Mutating a minibinder against SinR

The target was the HTH-type transcriptional regulator SinR from Tissierellia.

Target sequence: MIKIDKLGSNIKKFRSIKKLSLKELAKDIDVSPSMLSQIESGKANPSLNTLKLISKNLDVPMFTLFEEENKEAAMIVKKENRIRITSGRANSDEYQLSYDLLSPDMKGDVQLCEMKLSGFQYNSDDFNIHKGEEVAVCSLGKIELMLETGTYLLQNGDSVRIPSGTKHRWKNPGKEDCAIIFAISPPIF

Starting binder sequence: SRRQRRLRRWAARLLQDAHDTYRARPARFTPEQRRVAVLAFRMLEELYAALGPSDDDPGPPMSDDDLDDAEWLLNIVRGLIEQLKQ

In silico complex, binder last:
Amino acid sequence: MIKIDKLGSNIKKFRSIKKLSLKELAKDIDVSPSMLSQIESGKANPSLNTLKLISKNLDVPMFTLFEEENKEAAMIVKKENRIRITSGRANSDEYQLSYDLLSPDMKGDVQLCEMKLSGFQYNSDDFNIHKGEEVAVCSLGKIELMLETGTYLLQNGDSVRIPSGTKHRWKNPGKEDCAIIFAISPPIF
Amino acid sequence: SRRQRRLRRWAARLLQDAHDTYRARPARFTPEQRRVAVLAFRMLEELYAALGPSDDDPGPPMSDDDLDDAEWLLNIVRGLIEQLKQ
Repeated sequence: MIKIDKLGSNIKKFRSIKKLSLKELAKDIDVSPSMLSQIESGKANPSLNTLKLISKNLDVPMFTLFEEENKEAAMIVKKENRIRITSGRANSDEYQLSYDLLSPDMKGDVQLCEMKLSGFQYNSDDFNIHKGEEVAVCSLGKIELMLETGTYLLQNGDSVRIPSGTKHRWKNPGKEDCAIIFAISPPIF
Repeated sequence: SRRQRRLRRWAARLLQDAHDTYRARPARFTPEQRRVAVLAFRMLEELYAALGPSDDDPGPPMSDDDLDDAEWLLNIVRGLIEQLKQ
């Protein structure tokens, strides 16, 4: 069984695409060729500063260095493998709000998420704003959409379009959990 | 602004924390943890583009609304990094 280090193999892949030798890239990022070889083979982990230089000299965003290369597996997200995105407040004392990323990654034109909200909770202390257009459907229970212009109750199955730049927040008006599935285009995170 | 500088410094601390967390567990991240790490690094990279990478290269000034969004995103990133530490 081969133990694969995605960071090192991605660095080697992008270096090969740029047609740079080990010596050339090592010089550009101020490490020895031996150190770069160890990084690419997974025997050494680069410092953050070295990663920044690698990203700059390979002309790729740093996050791409950590990505999986299996494109077919990146199409399907199993429910148990969803990435949970939480607000800082939800993590610390009381876990009453969660977001699950339903799209497989951040590369597409559309970001799809599920927000779950326990009874009587708001998703935020103040109105949120983002540049992407949002379309949402209430998938569990009922939920209030709060706009500056008014509050609108969505029953299970109701949907809404929230134009880009529209201040909004959500409130669970009842005791039972609620959820929405929402899409944002272009992606915001 | 002072707020923009504060948020920039927070982003830098989070980036270092994410890297330290990854470095401590290089080959033992599950596929889910790797996707969380990718999301955290992508969000931090975009935040750096908006906030500016350093006090010497501060980037364009941001409105209060933009700074509210940046602070909200930084809180999300902090949560993602905490997930990686479990």

Every structure and every change in binding described here was predicted computationally, and none was confirmed by measurement.

1. The first round tested Y22W in helix 1 of the binder. In summary, the prediction was a setback. Tyr22 had rested against target Phe66, whereas the tryptophan variant could not be placed reliably on the target, leaving its contacts unknown. The larger double ring may not have fitted the space beside Phe66. The starting design remained the best design so far.

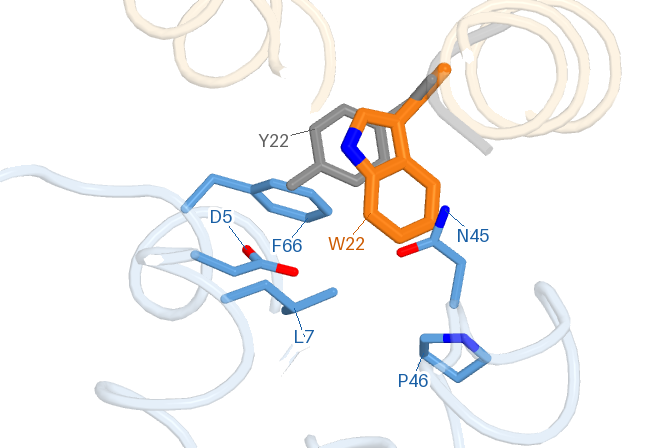
The Y22W mutation near target Asp5, Leu7 and Phe66, with the old side chain in gray, the new one in orange and target residues in blue. Only one of the repeated predictions is pictured each time, with dashes for its possible hydrogen bonds; the text follows the consensus of the predictions, so the two can differ.

2. With E32L, in helix 2, the predicted hold of the binder on the target tightened. Glu32 had only grazed target Glu80, Asn81 and Arg82, while leucine settled against Asn81 and Ile83. A nonpolar side chain probably suited Ile83 better, and it removed a negative charge near Glu80. Binder Leu39 also shifted from target Ile85 and Phe189 to Ile83, and binder Arg35 gained a hydrogen bond to the backbone of target Pro104. E32L was carried forward.

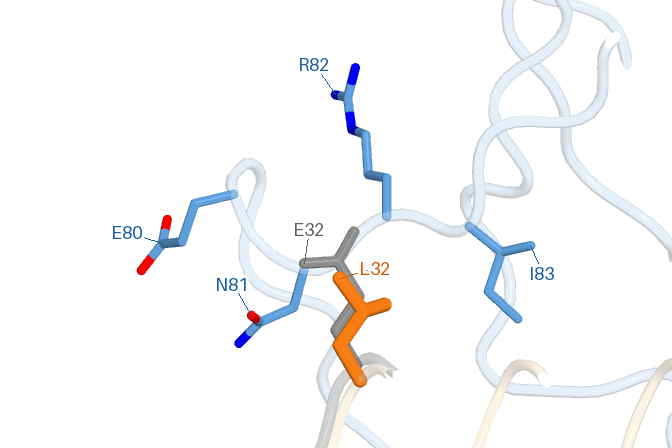
The E32L mutation beside target Glu80, Asn81, Arg82 and Ile83.

3. In the E46K variant, predicted recognition of the target improved over the best design so far. Glu46, in helix 2, had made no lasting contact. Lysine lay against target Phe189 and hydrogen-bonded to its backbone, a plausible use of both its hydrocarbon stem and its amino tip. Binder Leu39 and Leu73 also came against Phe189, and binder Asp65 formed a salt bridge with target Lys167. E46K was kept.

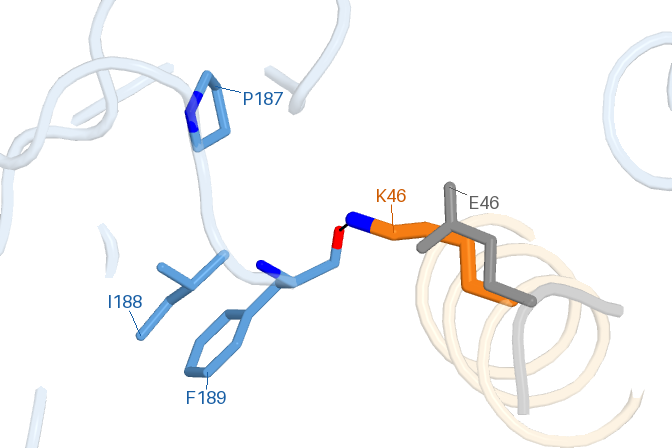
The E46K mutation with target Pro187, Ile188 and Phe189.

4. With L73E introduced in helix 3, the best design so far was predicted to be roughly matched as a binder. Glutamate leaned on target Phe189 as leucine had, suggesting that this contact did not require a fully nonpolar residue. Binder Arg42 gained contact with target Lys107, while binder Lys46 lost its hydrogen bond and Asp65 its salt bridge. The mutation was not adopted.

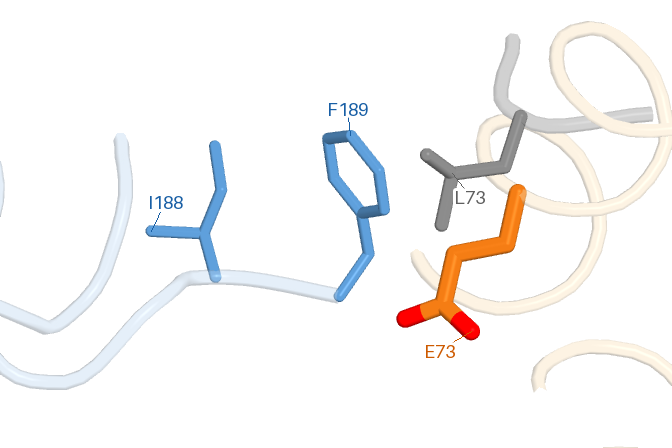
The L73E mutation next to target Ile188 and Phe189.

5. This round combined A27E, in a binder loop, with L39R, in helix 2. The computed verdict was a large setback. Ala27 had skimmed target Ile2, Lys3 and Ile4, and Leu39 had packed against target Ile83 and Phe189. The variant gave no trustworthy model of the complex. Placing a charged arginine among hydrophobic side chains was a likely cause, although its effect could not be separated from that of A27E. Both were discarded.

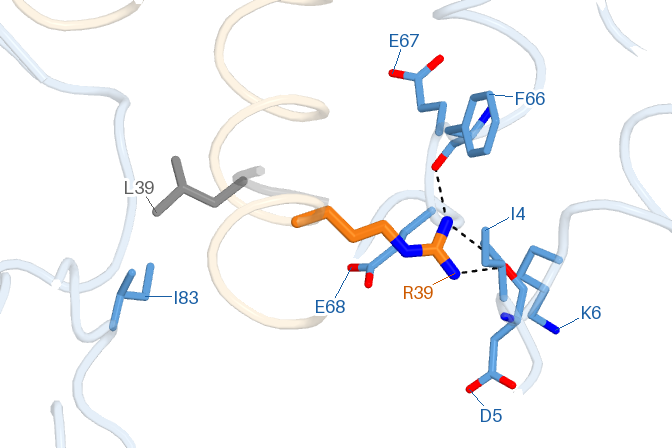
The L39R mutation, shown with target residues including Phe66, Glu67, Glu68 and Ile83.

6. With F41L, in helix 2, the modelled hold on the target was essentially unchanged. Leucine touched target Phe63 and Phe66 just as phenylalanine had, so this patch appeared to accept a nonpolar partner without an aromatic ring. The salt bridge between binder Asp65 and target Lys167 disappeared at no evident cost. The binder retained Phe41.

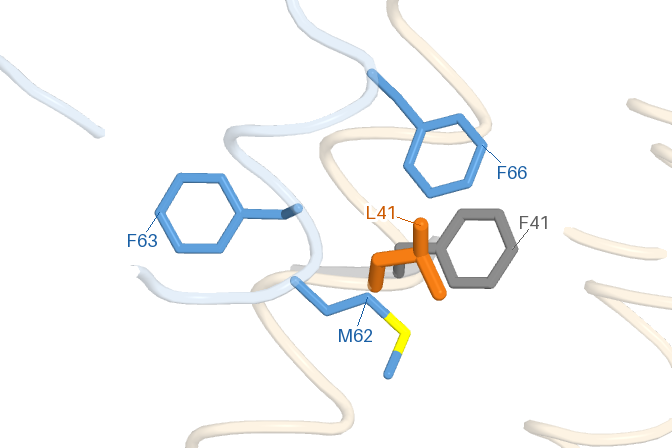
The F41L mutation beside target Met62, Phe63 and Phe66.

7. In the R35Y variant, predicted recognition was far poorer than in the best design so far. Arg35, in helix 2, had hydrogen-bonded to the backbones of target Asn81 and Pro104 while lying against Ile83. No dependable bound arrangement emerged for the variant. Arginine can donate hydrogen bonds in several directions, and the single hydroxyl of tyrosine probably could not bridge the same stretches of target backbone. Arg35 stayed.

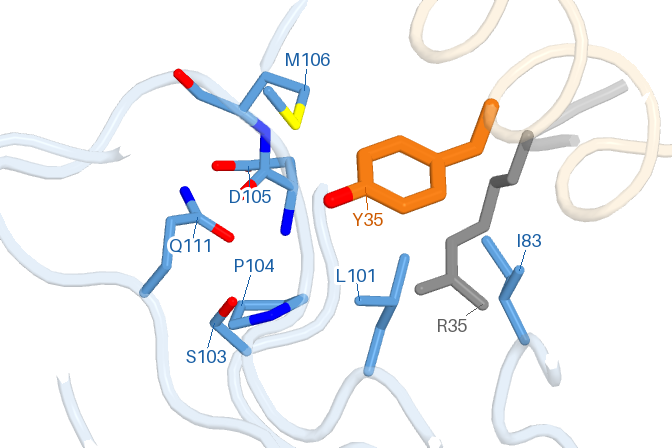
The R35Y mutation with target Ile83, Leu101, Pro104 and Met106.

8. With P26R in the loop after helix 1 and L73K in helix 3, the best design so far was predicted to be outperformed. Pro26 had merely brushed target Lys3, whereas arginine formed a salt bridge with target Asp5 and a hydrogen bond to Asn45. Position 73 exchanged packing against target Phe189 for a hydrogen bond to the backbone of Ile188. These polar gains apparently outweighed lost packing, including that of binder Gln16 on target Leu48 and binder Leu39 on Phe189. Neither mutation could be credited alone, and both were carried forward.

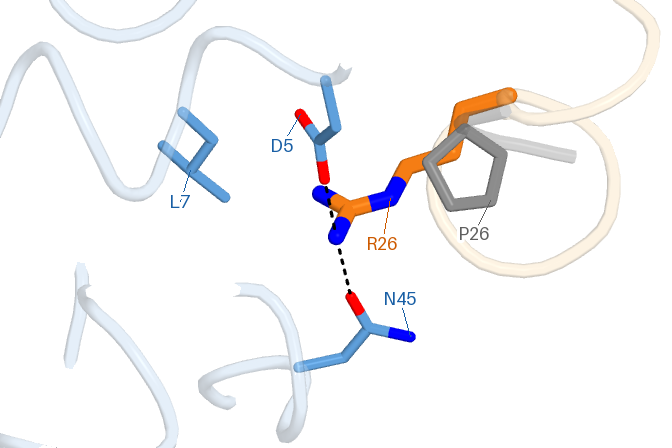
The P26R mutation near target Asp5, Leu7 and Asn45.

9. For D66E, in helix 3, the prediction amounted to a neutral change. Asp66 had formed a salt bridge with target Lys131, but the longer glutamate made only glancing contact with it. That pairing seemed to contribute little, as is common for salt bridges that compete with water. Asp66 was retained.

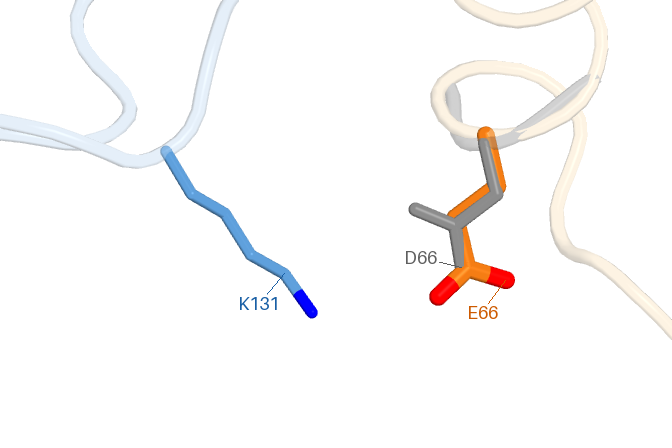
The D66E mutation beside target Lys131.

10. With W72Y, in helix 3, the predicted hold on the target loosened. Trp72 had lain against target Ile188 and Phe189, while tyrosine met target Asn128 instead. The broad indole ring probably covered the hydrophobic pair in a way the smaller ring could not. New contacts from binder Asp65 to target Ile129 and from binder Lys73 to Ile188 did not compensate, and Trp72 stayed.

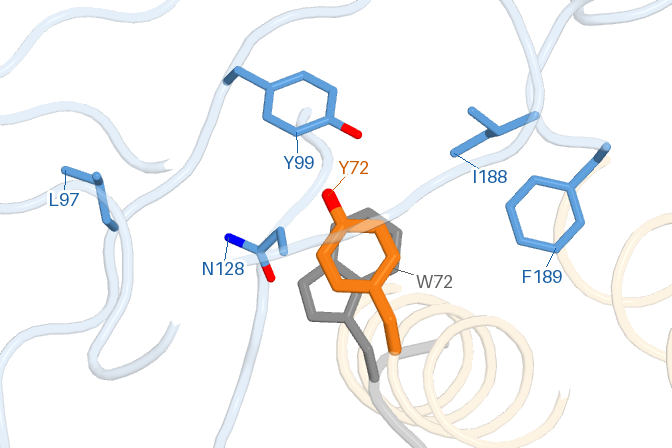
The W72Y mutation among target Leu97, Tyr99, Asn128, Ile188 and Phe189.

11. In the K46R variant, computed recognition was about equal to that of the best design so far. In this comparison, binder Lys46 simply packed against target Phe189, and arginine kept that contact while adding a hydrogen bond to its backbone. Either long, positively charged side chain seemed to serve at this helix 2 position. Lys46 remained.

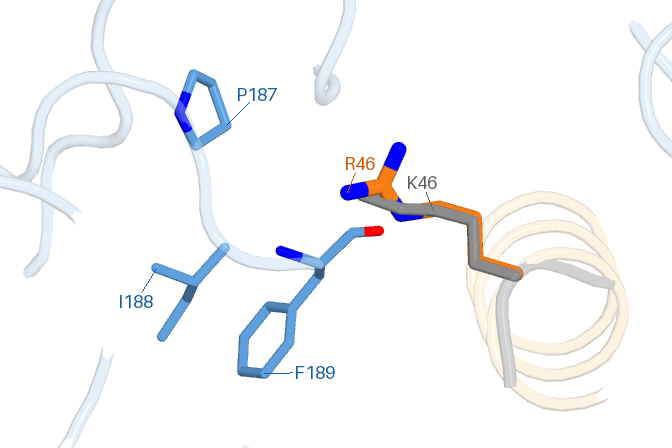
The K46R mutation with target Pro187, Ile188 and Phe189.

12. Had D65T gone ahead in helix 3, the expected result would have been a binder on a par with the best design so far. Asp65 was by now only in faint contact with target Ile129 and Lys167. Threonine, which carries a methyl group, packed against Ile129, and binder Arg26 added packing against target Asn45. These extra contacts brought no clear predicted benefit, so Asp65 was left in place.

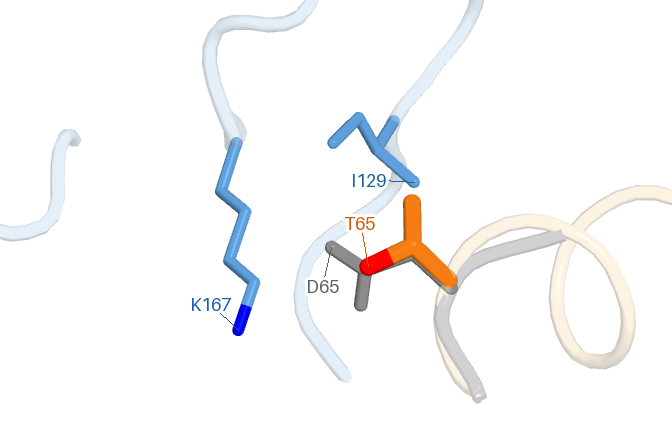
The D65T mutation near target Ile129 and Lys167.

13. The summary for R23M, in helix 1, was a predicted improvement. Arg23 had scarcely engaged target Asn45, Pro46 and Ser47. Methionine nestled against target Leu7, Asn45 and Pro46, and its backbone hydrogen-bonded to Asn45. A flexible, uncharged side chain probably suited this partly hydrophobic surface better. Binder Gln16 also regained target Leu48, while binder Arg26 packed against target Ile4 and binder Arg34 hydrogen-bonded to the Ile4 backbone. R23M was kept.

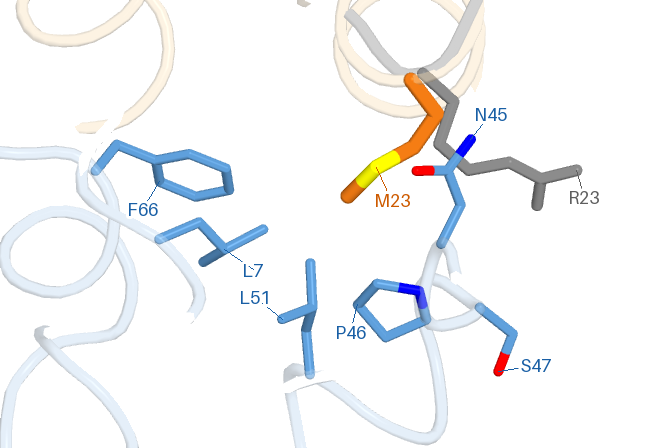
The R23M mutation with target Leu7, Asn45, Pro46 and Ser47.

14. With M23A in helix 1 and L39K in helix 2, the modelled hold on the target loosened greatly. Ala23 preserved the contacts with target Asn45 but no longer reached Leu7 or Pro46. Leu39 had touched target Ile83 and Met106, whereas lysine met Ile83 and Leu101 and hydrogen-bonded to the Phe189 backbone. Binder Arg26, Arg34 and Arg35 each lost an interaction as well. Reduced packing at position 23, a charge in hydrophobic surroundings at position 39, or both could have been responsible. Neither mutation was kept.

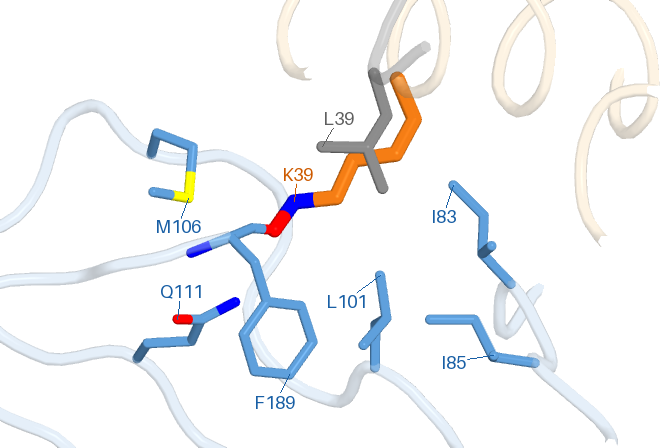
The L39K mutation among target Ile83, Leu101, Met106 and Phe189.

15. In the variant with R34I in helix 2 and N75Q in helix 3, predicted recognition was level with the best design so far. Arg34 had formed salt bridges with target Asp5 and Glu68 and a hydrogen bond to the Ile4 backbone. Isoleucine gave these up but packed against both acidic residues, which may have offset the loss. Position 75 stayed at the fringe of target Thr86, Ser87 and Gly88 with either amide side chain. The pair was not adopted.

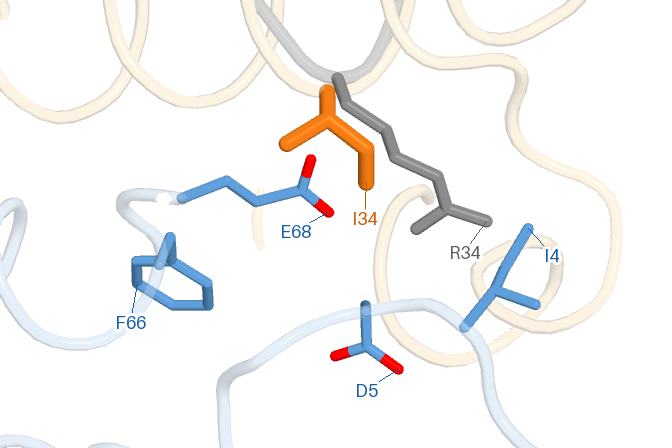
The R34I mutation with target Ile4, Asp5, Phe66 and Glu68.

16. When F41L was tried again, now alongside Met23, Arg26 and Lys73, the best design so far was predicted to be roughly matched. Leucine once more preserved the contacts with target Phe63 and Phe66, while binder Met23 shifted from target Leu7 to Phe66. The same result in two backgrounds supported the inference that position 41 did not need a ring. Phe41 was retained.

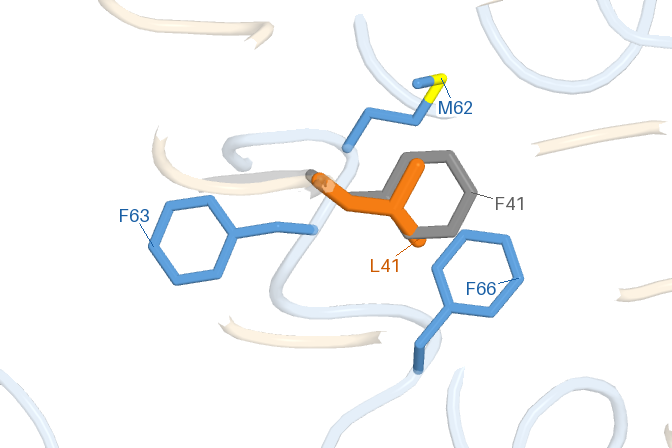
The F41L mutation against target Met62, Phe63 and Phe66.

The best design overall came from round 13 and carried R23M, P26R, E32L, E46K and L73K. It was predicted to bind far better than the starting design, and its interface was modelled with confidence.

Final binder sequence: SRRQRRLRRWAARLLQDAHDTYMARRARFTPLQRRVAVLAFRMLEKLYAALGPSDDDPGPPMSDDDLDDAEWKLNIVRGLIEQLKQ

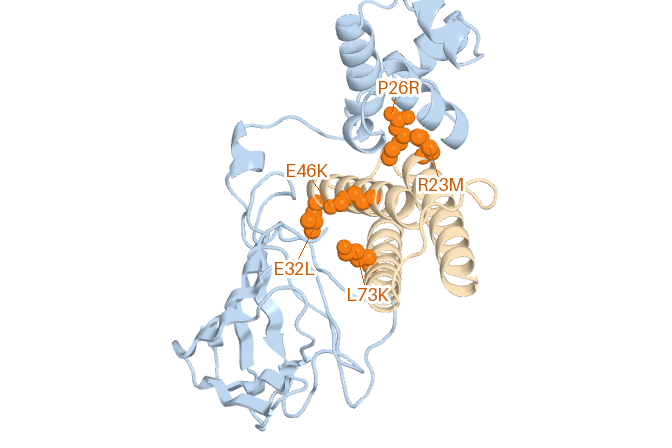
The whole final complex, with the target in pale blue, the binder in pale orange and the side chains that differ from the start as orange spheres.

The predictions favored a binder that covered the hydrophobic side chains of SinR and hydrogen-bonded to the backbone nearby. Around target Ile83, they favored nonpolar leucines at binder positions 32 and 39, together with the bridging Arg35. Target Phe66 was served by Tyr22 and by either phenylalanine or leucine at position 41, and target Leu7 and Pro46 by the flexible Met23. At target Ile188 and Phe189, the preference was for a large aromatic ring at position 72 and a long basic side chain at position 46. Binder Arg26 and Lys73 were favored as a pair. Binder His19 and Glu45 hydrogen-bonded to target backbone in both the starting and final models, but their importance went untested.

The predictions argued against tryptophan at binder position 22 and tyrosine at positions 35 or 72. They also cautioned against a positive charge at position 39, although both variants that placed one there carried a second mutation. The substitutions tried at positions 34, 65, 66 and 75 made little difference, even when salt bridges were lost. On balance, the models favored close nonpolar packing supported by hydrogen bonds to the backbone of the target's loops.